Designing an antibody Fv against a Streptomyces AraC family regulator

The target is an AraC family transcriptional regulator from Streptomyces: MPWPWLEQWVISERLEAACRLLTSPQHAGLPVSAVAARCGFTSPSHFTRRFRATYGVTPREWRRHRTGEASRAVPEDRP

The starting Fv, numbered sequentially along each chain, is: VH: EVKLVESGGGLVKPGGSLKLSCAASGFTISKYVMSWVRQTPEKRLEWVATISKPDGYTYSLDSVKGRFTFFRDNARNTLYLQMSSLRSEDTAMYFCSRRNYQSDDLYWGQGTLVTVSS VL: DVLMTQTPLSLPVGLGDQASISCRSSQSLVDEQGDIALEWYLQKPGQSPKLLIYKGSNRFSGVPDRFSGSGSGTDFTLKISRVEAEDLGVYYCFQYITLPFTFGGGTKLEIK

In silico complex, binder last:
Amino acid sequence: MPWPWLEQWVISERLEAACRLLTSPQHAGLPVSAVAARCGFTSPSHFTRRFRATYGVTPREWRRHRTGEASRAVPEDRP
Amino acid sequence: EVKLVESGGGLVKPGGSLKLSCAASGFTISKYVMSWVRQTPEKRLEWVATISKPDGYTYSLDSVKGRFTFFRDNARNTLYLQMSSLRSEDTAMYFCSRRNYQSDDLYWGQGTLVTVSS
Amino acid sequence: DVLMTQTPLSLPVGLGDQASISCRSSQSLVDEQGDIALEWYLQKPGQSPKLLIYKGSNRFSGVPDRFSGSGSGTDFTLKISRVEAEDLGVYYCFQYITLPFTFGGGTKLEIK
Repeated sequence: MPWPWLEQWVISERLEAACRLLTSPQHAGLPVSAVAARCGFTSPSHFTRRFRATYGVTPREWRRHRTGEASRAVPEDRP
Repeated sequence: EVKLVESGGGLVKPGGSLKLSCAASGFTISKYVMSWVRQTPEKRLEWVATISKPDGYTYSLDSVKGRFTFFRDNARNTLYLQMSSLRSEDTAMYFCSRRNYQSDDLYWGQGTLVTVSS
Repeated sequence: DVLMTQTPLSLPVGLGDQASISCRSSQSLVDEQGDIALEWYLQKPGQSPKLLIYKGSNRFSGVPDRFSGSGSGTDFTLKISRVEAEDLGVYYCFQYITLPFTFGGGTKLEIK
């Protein structure tokens, strides 16, 4: 019997793990579909939709911007 | 019903500051990706910023970085845009929008007008 | 930045005519999964923009089937098969494949 809070927690953890892989220098060449699979997503398209729904950008764009910002001081955009 | 109401616009001189609000009802603001979009007097639309759901991290135009600060107040269910060092190019109707990329839902408010003029 | 070029800038049509609006992007809007990161909006006079088409070709809920989106890669088209008076306004294409997200310059649909 699925628990709605557990499912959301699992998805959240998988997306956070994906963010770590996307920004890891050791995995810079890993395609988005392989990141999705490593983080337990069965469909790369569903991964991309879930990622965009959470972060507002595609996983590829996340990598580009966060990897570029990792080489510089990260702006403080929050209150 | 889902509703977004922007406020806080007005007339301000170059170099001035304004704080825009986007009050949300019918949904919990922290559960959605939120954006600011502006429309110039020439009717051109310009994406300004997108605020990510889990950490409030903001993606924004380079031209507004360092001048505009974006944040959520979850207790008030309101999105804020703090503007400073305003330029005439910032003159626009400012809309907030709720984006749900998974369901492709999109809601916009009515906008609030910011006029930057001497 | 991804440039989004719309043509025409103004499109006068008669009621019942077909209308065709072009949007070209300076780079591909197709992601690794084959999804198209392109949307079409209509802004009617005095209103905020409203979503018509998402992912290049999918009609948003409540949008009449006389609206259709098509295209691939960098060349996209919005068609209205039978223009009605309520279709007046400015149409915008929008990309979200890469930051900054960008709109086309708009196409004003006018009757007559």

All structures and outcomes here are computed rather than measured, with the effect of each swap inferred from the predicted interface.

(1) The binder with heavy K53L should bind about as avidly as the starting Fv, which remains the working design. In CDR-H2, the lysine rests against target T54, and their backbones share a hydrogen bond. The leucine meets target Y55 instead, in a shifted pose where light D31 and E32 form salt bridges with target R52 and R60, respectively. These gains may offset packing lost by heavy S52, P54 and Y101.

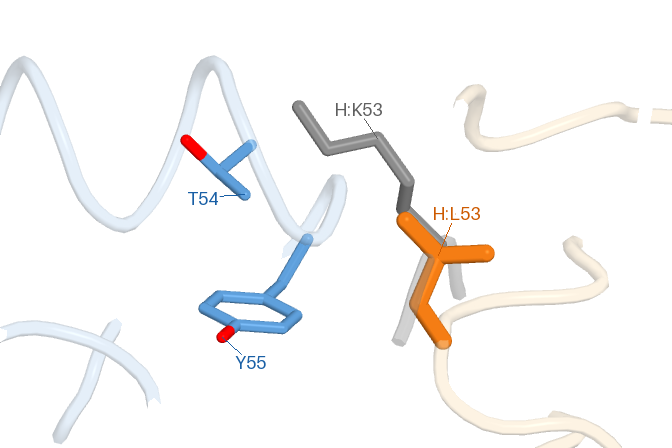
Heavy K53L beside target T54 and Y55, with the old side chain in gray, the new one in orange and target residues in blue. Throughout, dashed lines are the polar contacts of just the one model drawn; a bond that most other predictions lack is treated as absent in the text.

(2) In a word, the prediction for heavy V33S with heavy Y59R is worse. The CDR-H1 valine lies against target T54 and G56, and the CDR-H2 tyrosine against target V57. Polar replacements plausibly suit this patch poorly, but the variant cannot be placed reliably, and neither swap can be blamed alone. Both are dropped.

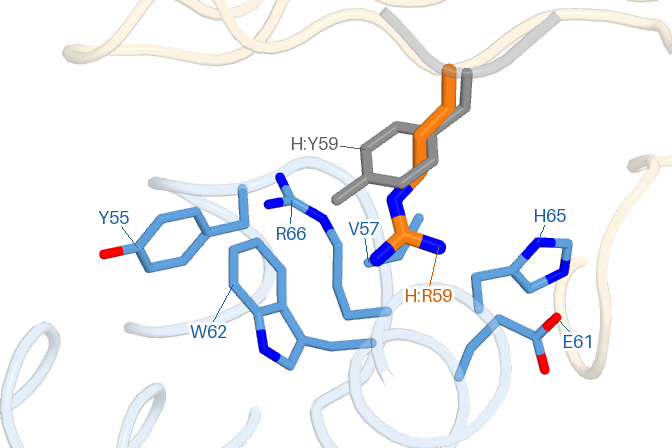
Heavy Y59R, overlaid on the earlier pose, near target Y55, V57 and H65.

(3) Were the binder to take on heavy S52V and Y101W, the expected result would be a loss of binding. The serine touches target Y55, while the CDR-H3 tyrosine lies against target R52 and A53. Both replacements are larger and might crowd these sites, although the new pose is too uncertain to show it. The working design is unchanged.

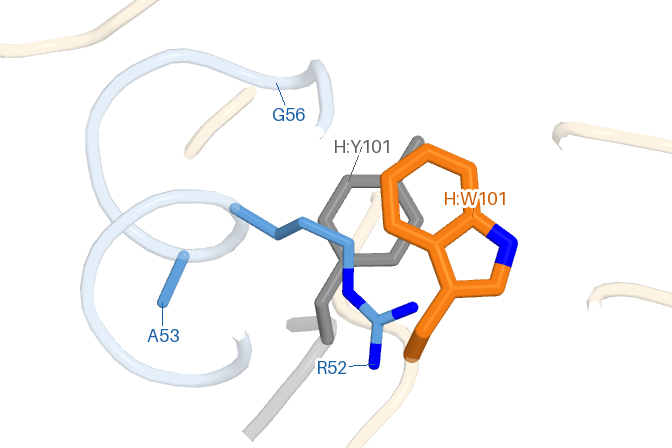
Heavy Y101W, overlaid on the earlier pose, near target R52, A53 and G56.

(4) Due to light Q33N, the modelled interaction is reinforced. The CDR-L1 glutamine contacts target P44 and S45 and hydrogen-bonds to target T48. Asparagine, one methylene shorter, keeps that bond and adds one to the backbone of target P44. Heavy Y59 and light E32 also gain bonds to the backbones of target Y55 and R60, suggesting that the shorter amide lets the Fv sit more snugly. This becomes the working design.

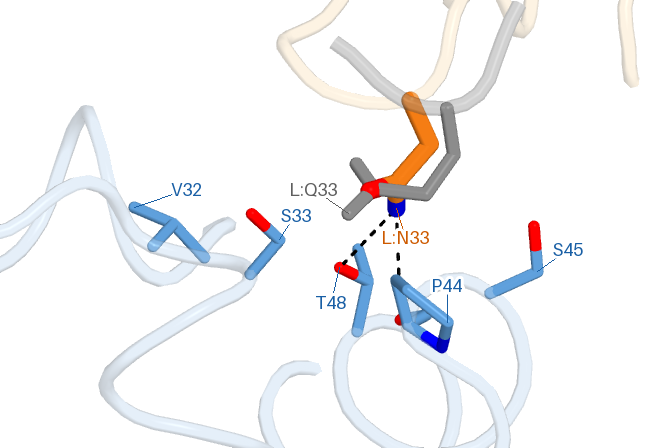
Light Q33N beside target P44, S45 and T48.

(5) Against the target, the heavy G56D variant is predicted to perform on par with the working design. Neither residue at this CDR-H2 position makes a lasting contact. Heavy P54 loses its packing with target T54, and heavy Q102 its hydrogen bond to target R50, at no evident cost. The swap is not adopted.

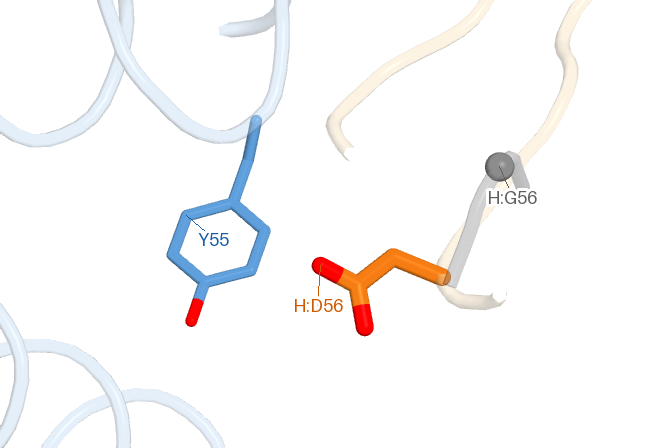
Heavy G56D shown with target Y55.

(6) As for heavy S52I with heavy Y101F, the binder ends up with far worse predicted binding, and both are discarded. Beforehand, the serine meets target Y55, and the tyrosine both contacts and hydrogen-bonds to target R52. No dependable pose emerges afterward. As in design 3, a branched side chain at heavy position 52 may be too bulky, although removing the tyrosine hydroxyl could also contribute.

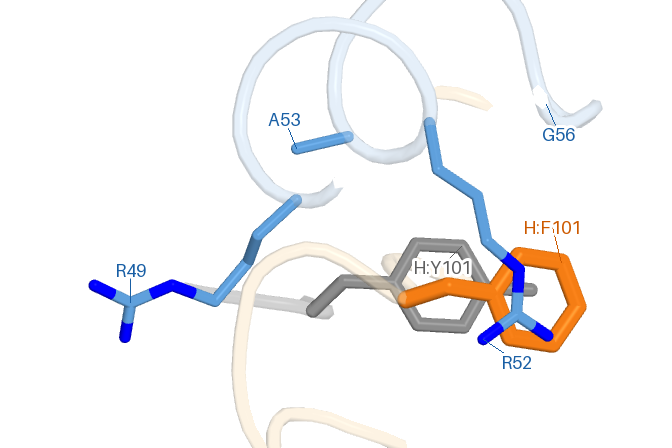
Heavy Y101F, overlaid on the earlier pose, near target R49, R52 and A53.

(7) The binder with heavy D55A and Q102D is expected to bind more avidly than the working design, and replaces it. In CDR-H3, the glutamine hydrogen-bonds to target R50 and touches target A53, whereas the aspartate lies against target R49 and forms a salt bridge with target R52. An acid plausibly suits this arginine-rich helix. In CDR-H2, heavy D55 has no stable partner and the alanine only grazes target R78, but nearby heavy Y57 gains packing with target Y55 and W62. Either swap could therefore matter.

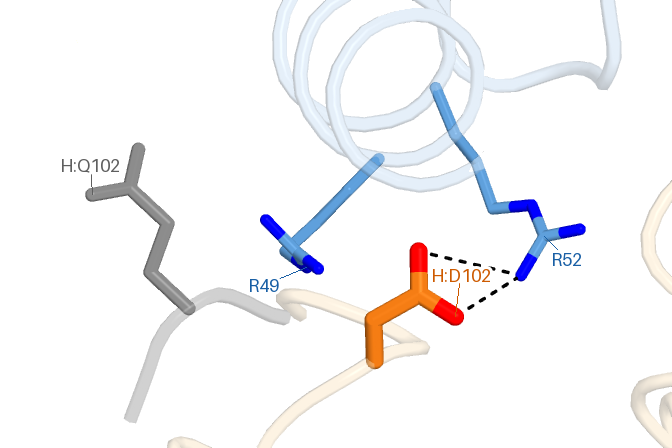
Heavy Q102D beside target R49 and R52.

(8) Summed up in a word, the computed outcome of heavy S52A with heavy S103D is better, and both are carried forward. Alanine keeps the serine's contact with target Y55 while remaining small. Heavy position 103, in CDR-H3, has no persistent contact before or after, though added negative charge may complement the target's arginines at a distance. Light E32 trades target V32 for T48, and heavy D102 leaves target R49. These small rearrangements do not clearly explain the gain.

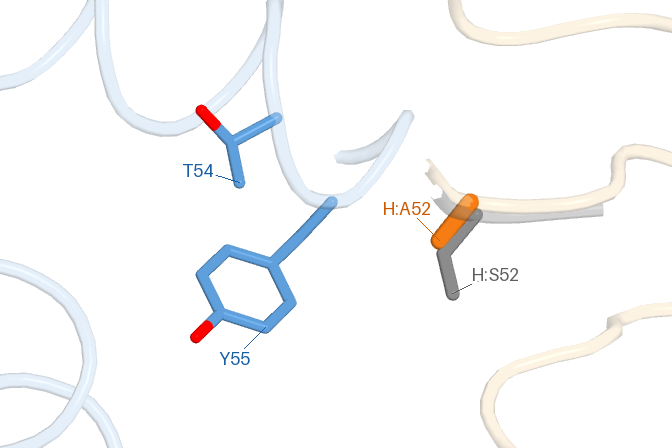
Heavy S52A beside target T54 and Y55.

(9) Were the binder to take on heavy G56D, heavy L106V and light A37S, the predicted result would be improved binding. Neither heavy position engages the target before or after. In CDR-L1, however, the serine hydroxyl supplies a hydrogen bond to target R52 where alanine has no regular contact, and the backbone of light Y96 gains a bond to the same arginine. This may outweigh the contacts lost between heavy V33 and target T54 and between light V30 and target R60, though the serine is not tested alone. All three swaps enter the working design.

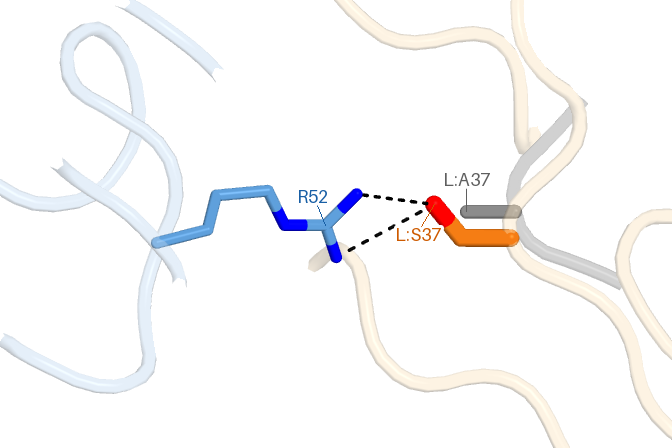
Light A37S beside target R52.

(10) Due to light Y96R, the computed interaction is undermined. The CDR-L3 backbone still bonds to target R52, but the tyrosine's packing against that residue gives way to a nearby positive charge, making repulsion a likely cause. Light N33 also loses its bond to the backbone of target S45. The tyrosine stays.

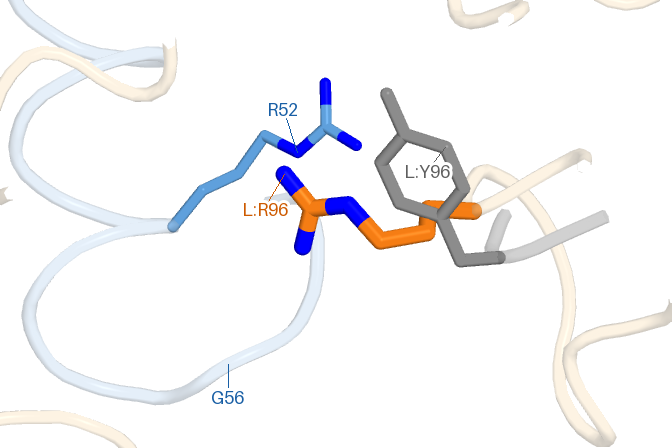
Light Y96R beside target R52 and G56.

(11) The variant with light E32W and T98E is predicted to perform worse than the working design and is set aside. The CDR-L1 glutamate contacts target V32 and R60 and bonds to the latter's backbone; tryptophan exchanges all of this for packing with target P44. In CDR-L3, the threonine only brushes target E61 and R64. The glutamate replacing it forms a salt bridge with that arginine but approaches the like charge of target E61, which may cancel the benefit.

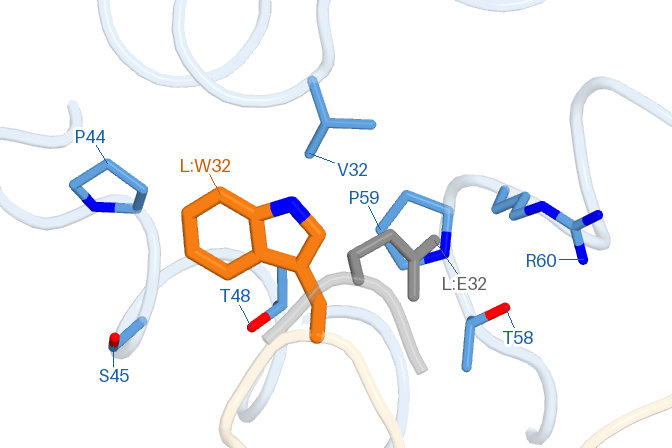
Light E32W among target V32, P44 and R60.

(12) As for heavy Y57M with light D31T, the binder ends up binding worse in the prediction, so neither is kept. Methionine preserves the tyrosine's packing with target Y55 and W62. Threonine, however, gives up the CDR-L1 aspartate's salt bridge to target R52 and merely skims target R52, T58 and R60, while light K55 comes near the like-charged target R49. Poorer charge matching is a plausible cause, although the swaps are not separated.

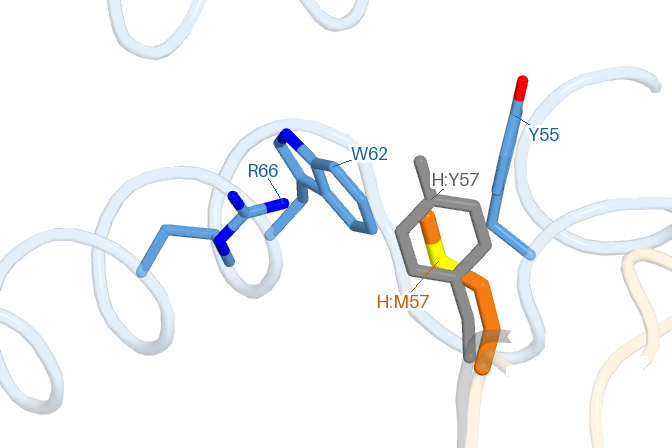
Heavy Y57M beside target Y55, W62 and R66.

(13) The binder with heavy K53H and light E32M is expected to bind less avidly than the working design, which stands. Histidine retains the lysine's packing and backbone bond with target T54. Methionine lies against target V32 and S33 but lacks the glutamate's hold on target R60, and light N33 shifts its hydrogen bond from target S45 to T48. As in design 11, the disturbance to CDR-L1 may be responsible.

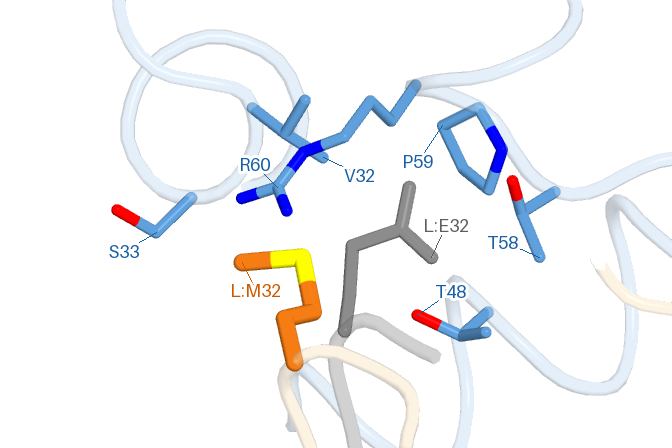
Light E32M among target V32, S33 and R60.

(14) Put briefly, the prediction for heavy Y101T with light E32K is far worse. Threonine reaches target A53 but no longer covers target R52 as the tyrosine does. Lysine loses the glutamate's contacts apart from a faint touch on target R60, whose charge may repel it, and light N33 stops packing with target T48. The two swaps may compound each other, and both are rejected.

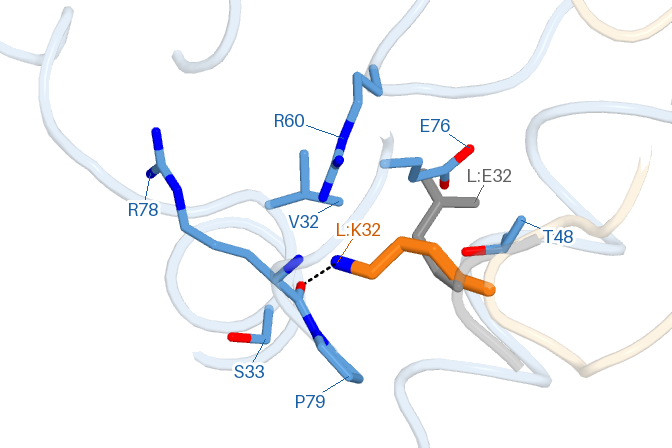
Light E32K shown with target V32, T48 and R60.

(15) Were the binder to take on heavy Y57L and Y101F, the modelled result would be essentially no change in binding. Leucine still meets target Y55 and W62, and phenylalanine still covers target R52 and A53, so neither hydroxyl appears essential. This points toward heavy S52I as the problem in design 6, albeit in a different background. The salt bridge from light D31 disappears, perhaps balanced by new contacts such as heavy V33 with target A53 and light V30 with target R60. The working design is retained.

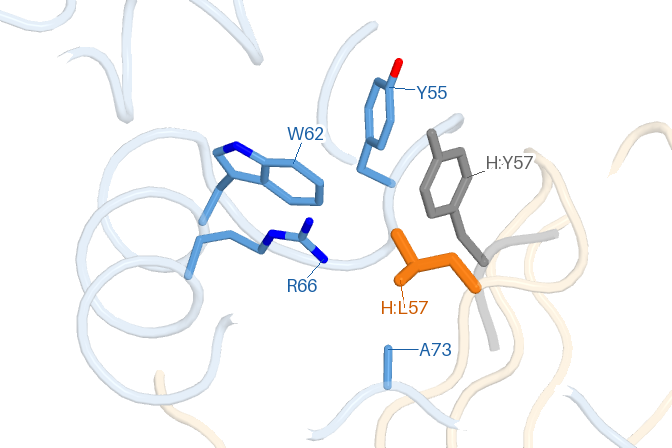
Heavy Y57L beside target Y55, W62 and R66.

(16) Due to light D31N, the predicted interaction is severely undermined, and the aspartate stays. Asparagine has nearly the same shape but no charge, and the salt bridge with target R52 gives way to glancing contact with target R52, T58 and R60. This lone swap suggests that the charge matters, in agreement with design 12. Since design 15 keeps the aspartate and tolerates losing the bridge, the acid may help even without direct pairing.

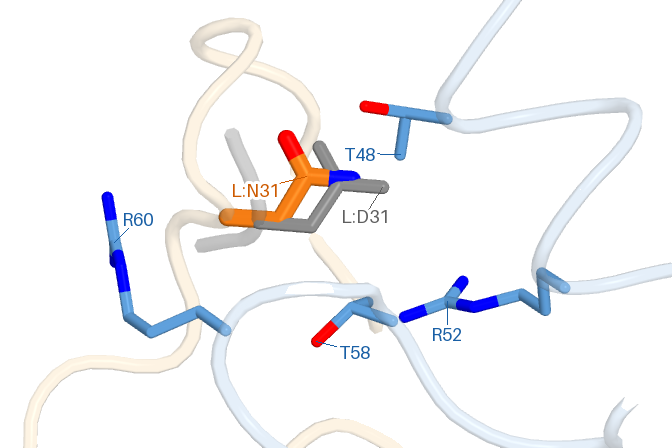
Light D31N among target R52, T58 and R60.

(17) The variant with heavy Y57M and light L99W is predicted to perform far worse than the working design and is dropped. Methionine again preserves contact with target Y55 and W62. In CDR-L3, tryptophan keeps the backbone bonds to target E61 and R64 but loses the leucine's fit against target V57, E61 and H65. Light D31 also loses its salt bridge and light N33 rearranges, suggesting that the large ring unseats the light chain, though a contribution from the methionine cannot be excluded.

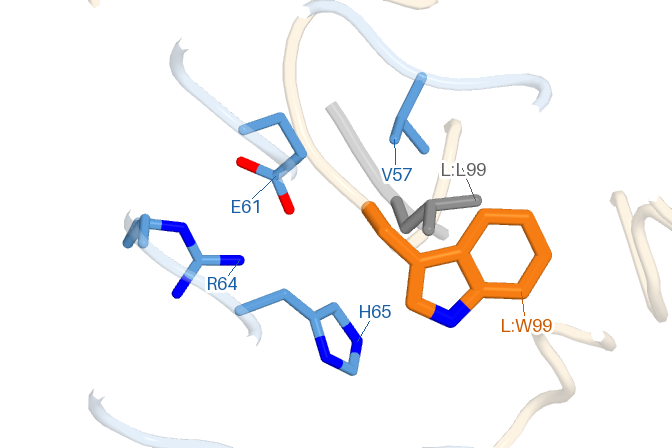
Light L99W among target V57, E61, R64 and H65.

The best design overall is design 9, predicted to bind far better than the starting Fv and modelled with a confident interface. It carries heavy S52A, D55A, G56D, Q102D, S103D and L106V, together with light Q33N and A37S.

Its sequence is: VH: EVKLVESGGGLVKPGGSLKLSCAASGFTISKYVMSWVRQTPEKRLEWVATIAKPADYTYSLDSVKGRFTFFRDNARNTLYLQMSSLRSEDTAMYFCSRRNYDDDDVYWGQGTLVTVSS VL: DVLMTQTPLSLPVGLGDQASISCRSSQSLVDENGDISLEWYLQKPGQSPKLLIYKGSNRFSGVPDRFSGSGSGTDFTLKISRVEAEDLGVYYCFQYITLPFTFGGGTKLEIK

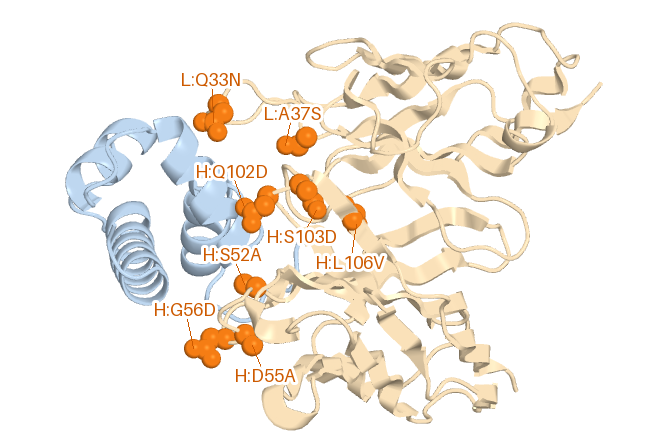
The final complex, with the target in pale blue, the binder in pale orange and side chains that differ from the start as orange spheres.

The predictions favor a binder that meets the target's arginines with acids, hydrogen-bonding groups and aromatic rings. Target R52 is central, receiving a salt bridge from light D31, a hydrogen bond from light S37 and packing from light Y96 and heavy Y101, where phenylalanine also appears acceptable. Heavy D102 pairs with target R50 in the final complex, light E32 holds target V32 and R60, and the short amide of light N33 fits beside target S45 and T48.

Elsewhere, the predictions favor closely sized, largely nonpolar side chains: a small residue at heavy position 52 against target Y55, tyrosine or leucine at heavy position 57 against target Y55 and W62, and heavy Y59 and light L99 against target V57 and H65. Heavy V33 covers target G56, while heavy K53 bonds to target T54 through its backbone. The changes most clearly disfavored are neutralizing light D31 and placing a positive charge at light position 96. Evidence from paired swaps also argues against replacing light E32, introducing a branched residue at heavy position 52 or enlarging light L99.